# Mutational analysis of a nanobody designed against a YruB-family glutaredoxin-like protein

Target, a YruB-family glutaredoxin-like protein: MTESSVQNQASEISTVKVYSTPVCPYCQMAKDFLKKNNIAYQEIDVSKNEQSFQEMVQRSGQMGVPVLDVKGTIVVGFNRRAIAQLLDIQLDL

Starting nanobody (VHH): QVQLQESGGGLVQAGGSLRLSCAASGRGDEIETMGWFRQAPGTEREFVAAIMVDTDSQYYADSVKGRFTISIDKAKNTVYLQMNSLKPEDTAVYYCAAFIDDDKSESKQYWGQGTQVTVSS

Computed backbone of the complex, before any changes:
Amino acid sequence: MTESSVQNQASEISTVKVYSTPVCPYCQMAKDFLKKNNIAYQEIDVSKNEQSFQEMVQRSGQMGVPVLDVKGTIVVGFNRRAIAQLLDIQLDL
Amino acid sequence: QVQLQESGGGLVQAGGSLRLSCAASGRGDEIETMGWFRQAPGTEREFVAAIMVDTDSQYYADSVKGRFTISIDKAKNTVYLQMNSLKPEDTAVYYCAAFIDDDKSESKQYWGQGTQVTVSS
């Protein structure tokens, strides 16, 4: 094991993607929920990128936001319970 | 709720053109995006084209870019798909779809019953 191998292990991979637009209240609620629970995510603005919109539609079947990819599972809309279950987050009632 | 009625399908020779229409009734002023999907026998339903009502932003699958044009008549809540330079590979049932962002934190996409497009060689 060399120092080079340790440095190569430092790469970060996001396990959550949020397909969104700039003017989307439920997208903001989803992002706020993830931030509150210290979950890193990649935001994908589908209003600025044709390929991202097509990707979202192909993966979810839905032509609108939010759509989340939570560790490979597609969640349509801001479904707090489903997101929490997939991420092992304990919800307080 | 929302009802979608497609029309304009049919049989056409390769190289020909068809224009599909889809009229939305019900919650038409709540629709954010309208579009078209298609499904050939033995395949999954695939995205064709979409238009965002508020911005008129248009989106197309790579397989139809340059040949198909989506447009909307907002006063009639009716979306159109102009299909030019049709190929046998375009043969499918075409489904209209509409997306509404629901205030109850659940978004809903509605589907029409489909209209058959057959392109003969």

The site on the target comprised helical residues, including Tyr26, Glu50, Phe53 and Val57, loop residues around Thr21 and from Gly61 to Pro66, and the stretch from Val76 to Phe78. Both chains were numbered sequentially, without an antibody numbering scheme.

All structures and effects reported here were computed, not measured. Each mutant was built on the current lead, initially the starting nanobody, and compared with it.

## 1. Phe99 and Ser107

The first mutant carried methionine in place of Phe99 and threonine in place of Ser107, both in CDR3. Phe99 had rested against target Gln62, Met63 and Gly64, while Ser107 had grazed Gln62 and Val65. Predicted binding deteriorated sharply, and the pair was discarded. No reliable pose emerged to explain the loss.

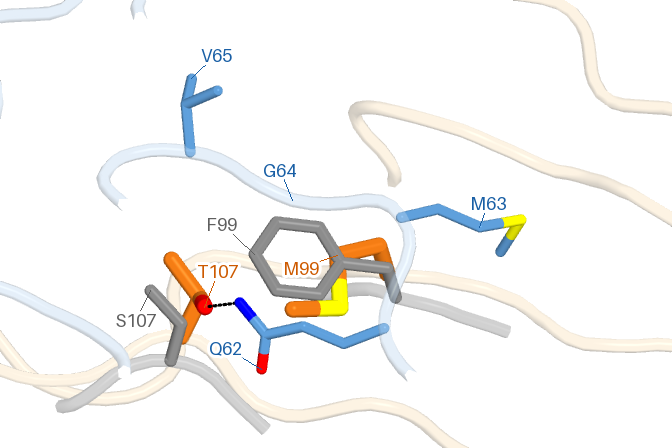
Methionine in place of Phe99 and threonine in place of Ser107 near target Gln62 to Val65, with old side chains gray, new ones orange and target residues blue. Throughout, dashed lines are the polar contacts of just the one model drawn; the text goes by what most predictions agree on, which may be fewer bonds.

## 2. Gly35 and Asp102

Isoleucine in place of Gly35 (CDR1) was combined with leucine in place of Asp102 (CDR3). The glycine had scarcely reached target Met63, and the aspartate's backbone had hydrogen-bonded to target Tyr26. The modelled association was far weaker than in the current lead, which was retained. The complex could not be placed with confidence, and neither mutation could be singled out.

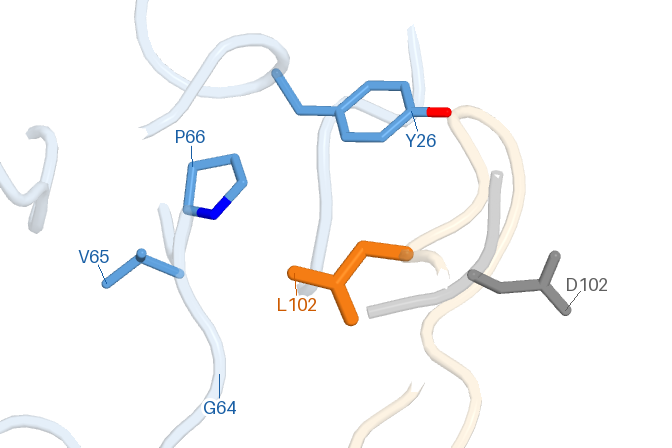
Leucine in place of Asp102, with target Tyr26, Gly64, Val65 and Pro66.

## 3. Ala98

This mutant had serine in place of Ala98, a CDR3 residue in marginal contact with target Met63. Predicted binding remained comparable, and the mutation was not kept. Serine was equally peripheral, so its hydroxyl probably had little to engage.

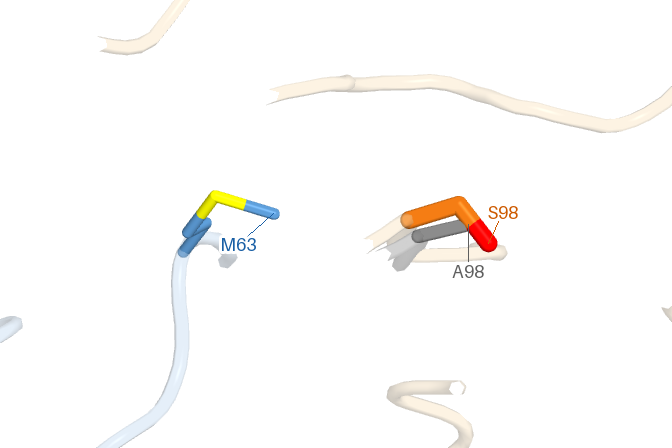
Serine in place of Ala98, with target Met63.

## 4. Phe99 and Ser107

Aspartate in place of Phe99 was paired with glycine in place of Ser107. The original residues had lain along the target's Gln62 to Val65 loop, the serine only loosely. For this mutant, binding was predicted to deteriorate, and the current lead stood. No dependable pose was obtained. A charge beside this uncharged loop may have been costly, although the glycine could also have contributed.

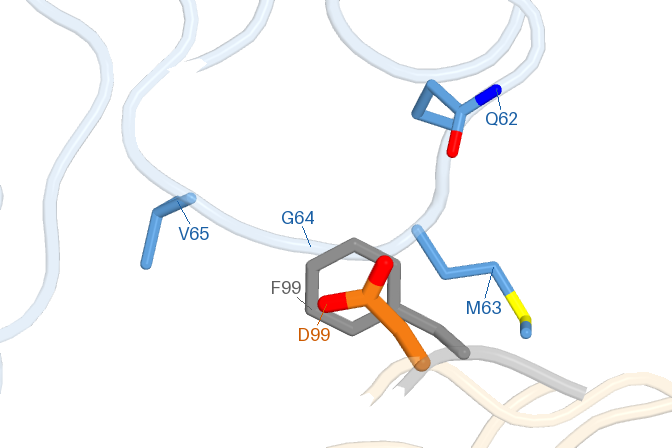
Aspartate in place of Phe99, with target Gln62 to Val65.

## 5. Phe99 and Ser107

Serine in place of Phe99 and threonine in place of Ser107 altered the same contacts with the target loop. The computed interaction was about as strong as in the current lead, and neither mutation was adopted.

Ser99 hydrogen-bonded to the backbone of target Gly64, while Thr107 packed against Gly64 and bonded to the backbone of Val65. Binder Met52, Tyr59 and Ser105 also gained contacts, although Gln109 lost its packing on target Met63. This mutant differed from mutant 1 only at position 99, so serine suited that position much better than methionine alongside Thr107, perhaps because hydrogen bonding compensated for the missing ring.

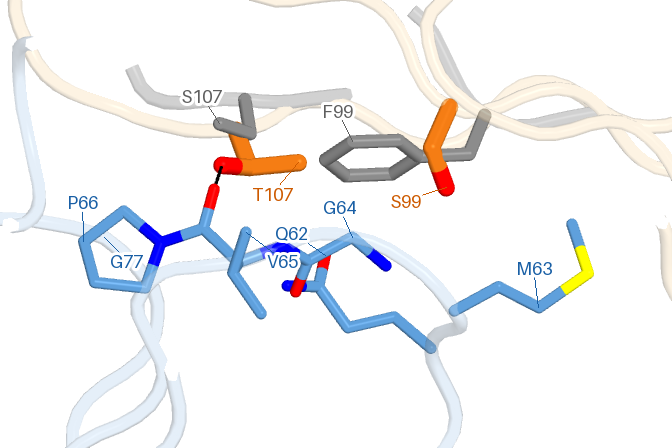
Serine in place of Phe99 and threonine in place of Ser107, with target Gln62 to Pro66 and Gly77.

## 6. Ala50 and Asp103

The mutations were proline in place of Ala50 (CDR2) and leucine in place of Asp103 (CDR3). Ala50 had touched target Phe53, and the Asp103 backbone had hydrogen-bonded to target Tyr26. Predicted binding was similar, leaving the current lead in place. Pro50 reached target Met63 as well as Phe53, and Leu103 exchanged the hydrogen bond for contact with target Pro25. Gains and losses may have cancelled.

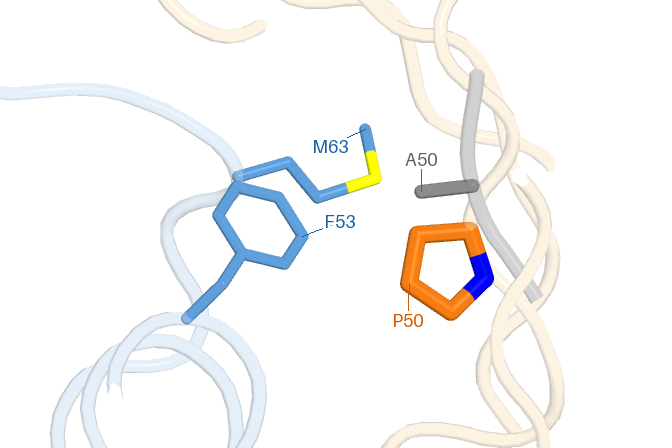
Proline in place of Ala50, with target Phe53 and Met63.

## 7. Phe99

Asparagine in place of Phe99 removed the ring that had covered target Gln62, Met63 and Gly64. Binding was expected to persist essentially unchanged, and the mutation was set aside. Asn99 hydrogen-bonded to target Gln62 and still contacted Met63 and Gly64. As in mutant 5, a neutral polar side chain appeared able to stand in for the ring.

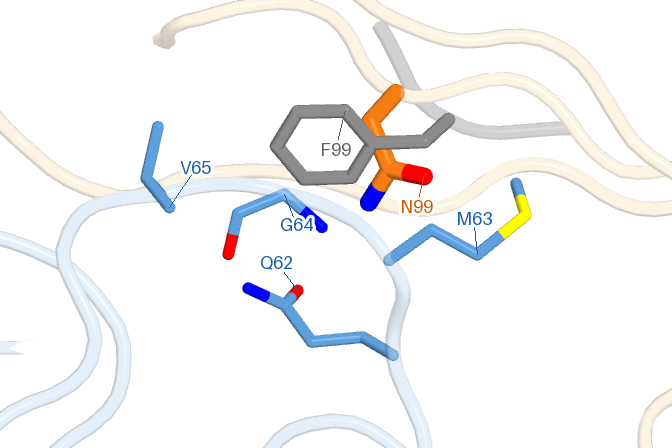
Asparagine in place of Phe99, with target Gln62 to Val65.

## 8. Asp101

This mutant had methionine in place of Asp101, a CDR3 residue lying against target Tyr26. The modelled interaction was stronger, and the mutant became the current lead. Met101 kept the Tyr26 contact and extended to target Pro66, while binder Ala97 came against target Met63. A flexible, nonpolar side chain probably suited the tyrosine and proline rings better than a carboxylate, which is costly to withdraw from water.

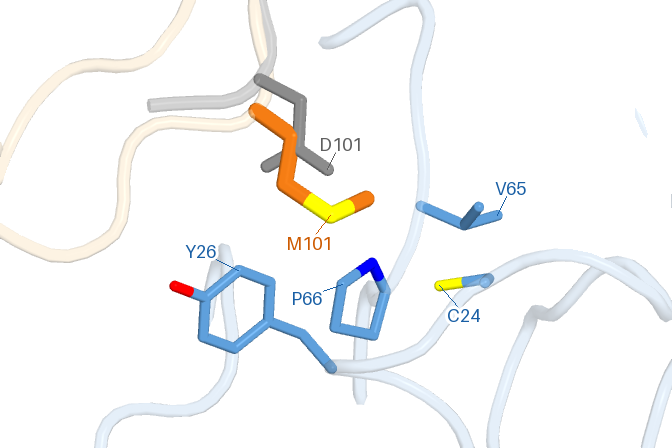
Methionine in place of Asp101, with target Cys24, Tyr26, Val65 and Pro66.

## 9. Met34

Leucine in place of Met34 changed a CDR1 residue that had only brushed target Met63. Predicted binding remained comparable, and Met34 was retained. Leucine made equally little contact, consistent with a conservative exchange outside the main binding surface.

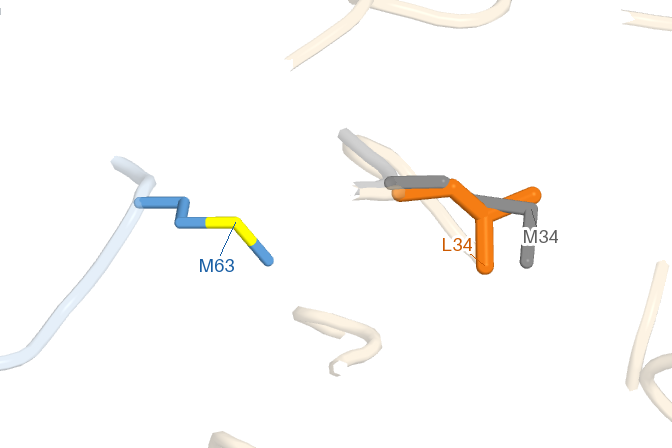
Leucine in place of Met34, with target Met63.

## 10. Thr55 and Phe99

Leucine in place of Thr55 (CDR2) accompanied serine in place of Phe99. Thr55 had made no consistent contact, whereas Phe99 had covered target Gln62 to Gly64. For this mutant, predicted binding improved, and both mutations were carried forward.

Leu55 packed against target Thr21 and Val23, and Ser99 against Met63. Binder Ser57 gained a hydrogen bond to the backbone of target Ser47, while binder Thr33 lost its bond to the Met63 backbone. The added nonpolar contact at position 55 was a plausible source of the gain, but neither mutation was tested alone.

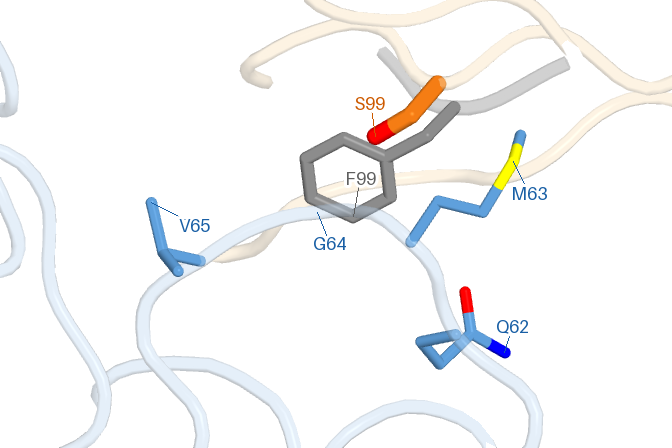
Serine in place of Phe99, with target Gln62 to Val65.

## 11. Glu32 and Ser57

Glutamine in place of Glu32 (CDR1) was combined with threonine in place of Ser57 (CDR2). Glu32 had skimmed target Gly64 and Val65, and Ser57 had bonded to the backbone of target Ser47. The computed association was stronger, and this mutant became the current lead.

Gln32 settled against target Gly64 and Val65 and hydrogen-bonded to the Val65 backbone. Binder Thr33 recovered its bond to target Met63, whereas Thr57 hardly reached Ser47. An amide can donate a hydrogen bond where a carboxylate cannot, which may explain the gain, although the mutations were not separated.

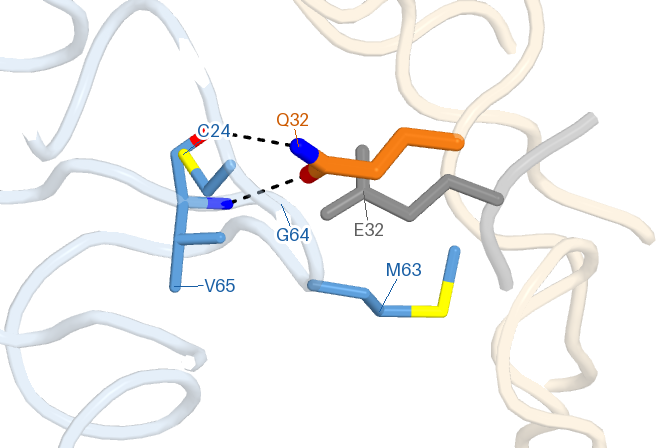
Glutamine in place of Glu32, with target Cys24, Met63, Gly64 and Val65.

## 12. Ala97 and Gln109

Isoleucine in place of Ala97 and leucine in place of Gln109 both lay in CDR3. Ala97 had been at the fringe of target Met63, while Gln109 had contacted Gln62 and hydrogen-bonded to the backbones of Gly61 and Met63. Predicted binding deteriorated greatly, and the pair was rejected. Ile97 packed against Met63, but Leu109 made only glancing contacts. Loss of the glutamine's hydrogen bonds was a likely cause, though crowding by isoleucine was not excluded.

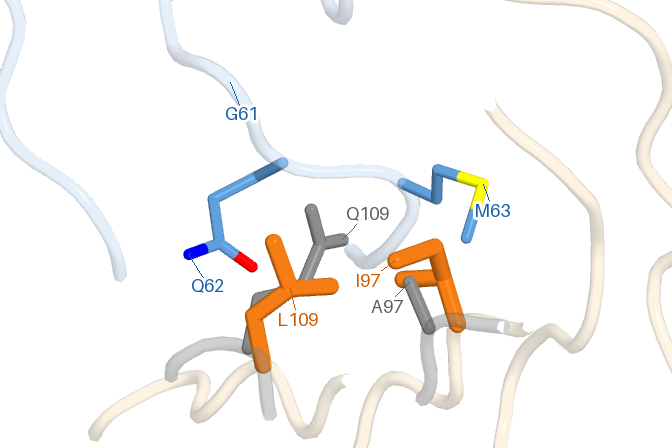
Leucine in place of Gln109 and isoleucine in place of Ala97, with target Gly61, Gln62 and Met63.

## 13. Gln32 and Leu55

This mutant carried arginine in place of Gln32 and serine in place of Leu55. Gln32 had engaged target Gly64 and Val65, and Leu55 had covered Thr21 and Val23. Binding was predicted to weaken, and the current lead was kept. Neither replacement held a steady contact, and binder Thr33 lost its bond to target Met63. Arginine may have fitted poorly beside the loop, and serine was probably too short to replace leucine.

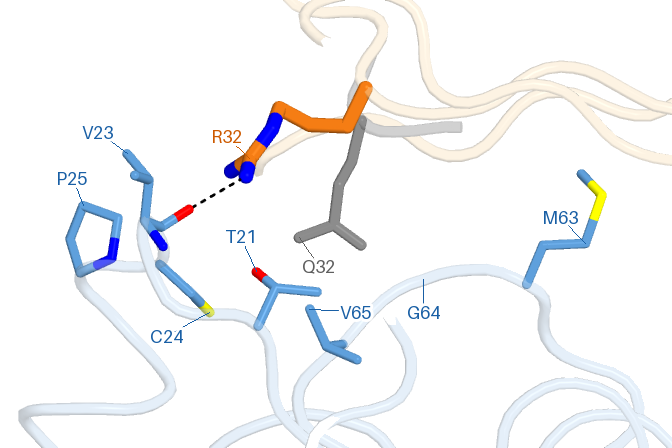
Arginine in place of Gln32, with target Thr21, Val23 to Pro25 and Met63 to Val65.

## 14. Gln32 and Asp102

Tryptophan in place of Gln32 was paired with glutamate in place of Asp102. The glutamine had bonded to the backbone of target Val65, and the aspartate had rested on target Tyr26. The modelled interaction was much weaker than in the current lead, and both mutations were dropped. Trp32 touched target Cys24 and Val65 without the hydrogen bond, while Glu102 had no lasting contact. Either loss could have mattered.

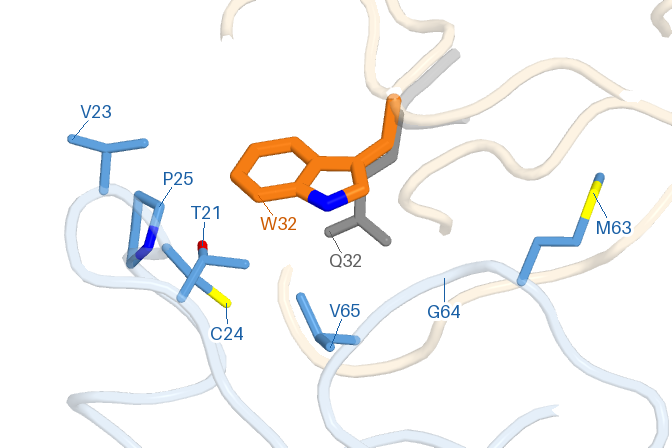
Tryptophan in place of Gln32, with target Thr21, Val23 to Pro25 and Met63 to Val65.

## 15. Ser105 and Ser107

Glycine in place of Ser105 and leucine in place of Ser107 changed CDR3 residues that had no stable target contact in the current lead. Predicted binding improved, and the mutant became the current lead.

Leu107 packed against target Gln62, Gly64, Val65, Val76 and Gly77. The Gly105 backbone hydrogen-bonded to target Tyr26 and the Phe78 backbone, and binder Asp103 regained its backbone bond to Tyr26. Leucine probably filled a largely nonpolar patch beyond serine's reach, while glycine may have let the loop settle closer. Their separate contributions were unresolved.

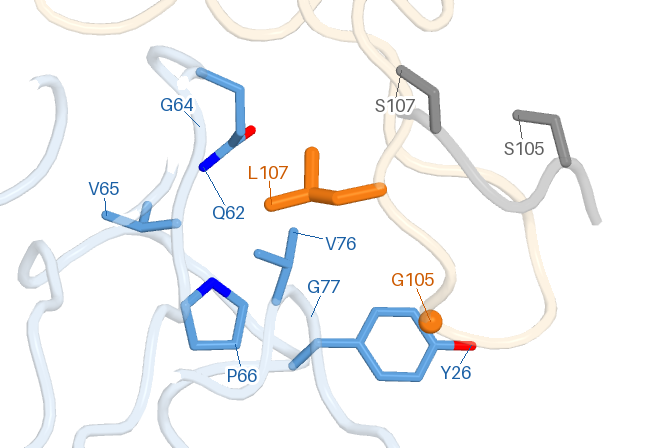
Leucine in place of Ser107 and glycine in place of Ser105, with the old binder overlaid on the new pose beside target Tyr26, Gln62, Gly64 to Pro66, Val76 and Gly77.

## 16. Thr33

Valine in place of Thr33 (CDR1) removed a hydroxyl from a residue that had packed against target Met63 and bonded to its backbone. Binding was expected to stay about the same, and Thr33 was retained. Val33 preserved the packing, but both it and binder Ser99 lacked the former hydrogen bonds to Met63. Shape apparently mattered more than the hydroxyl here.

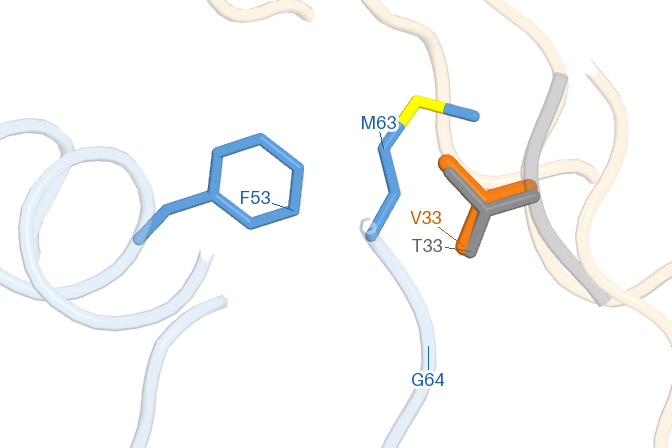
Valine in place of Thr33, with target Phe53, Met63 and Gly64.

## Final design and the target's preferences

Mutant 15 was the best design overall, with a confidently modelled interface and far better predicted binding than the starting nanobody. Its accumulated mutations were Gln32, Leu55, Thr57, Ser99, Met101, Gly105 and Leu107.

Final nanobody: QVQLQESGGGLVQAGGSLRLSCAASGRGDEIQTMGWFRQAPGTEREFVAAIMVDLDTQYYADSVKGRFTISIDKAKNTVYLQMNSLKPEDTAVYYCAASIMDDKGELKQYWGQGTQVTVSS

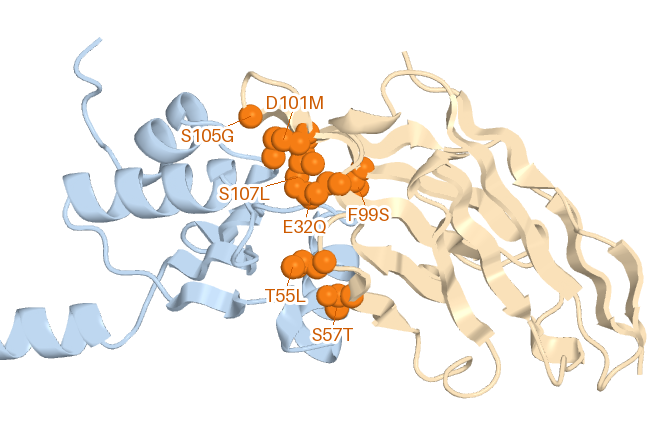
The final complex, with the target pale blue, the binder pale orange and side chains that differ from the start shown as orange spheres.

The predictions favored neutral polar side chains along the backbone of the target's Gly61 to Val65 loop, supplied by binder Gln32, Ser99 and Gln109. Position 99 also accepted phenylalanine or asparagine, and position 33 accepted threonine or valine. Around this loop they favored nonpolar side chains: Met101 on target Tyr26, Leu55 on Thr21 and Val23, and Leu107 between Val65 and Val76. Gly105 lay close enough for backbone bonding to target Phe78. Only Met101 was shown to help on its own.

The target's helical face was covered by binder Phe37, Phe47, Ala50, Met52 and Tyr59, chiefly at Phe53 and Val57, while binder Lys65 formed a salt bridge with target Glu50. Apart from Ala50, these positions were not varied.

The disfavored mutants carried arginine or tryptophan at position 32, isoleucine at 35 or 97, serine at 55, methionine or aspartate at 99, leucine or glutamate at 102, glycine at 107, or leucine at 109. Each came with a second mutation, so the predictions argued most clearly against those combinations, and especially for caution in trading hydrogen bonds to the target's loop backbone for nonpolar bulk.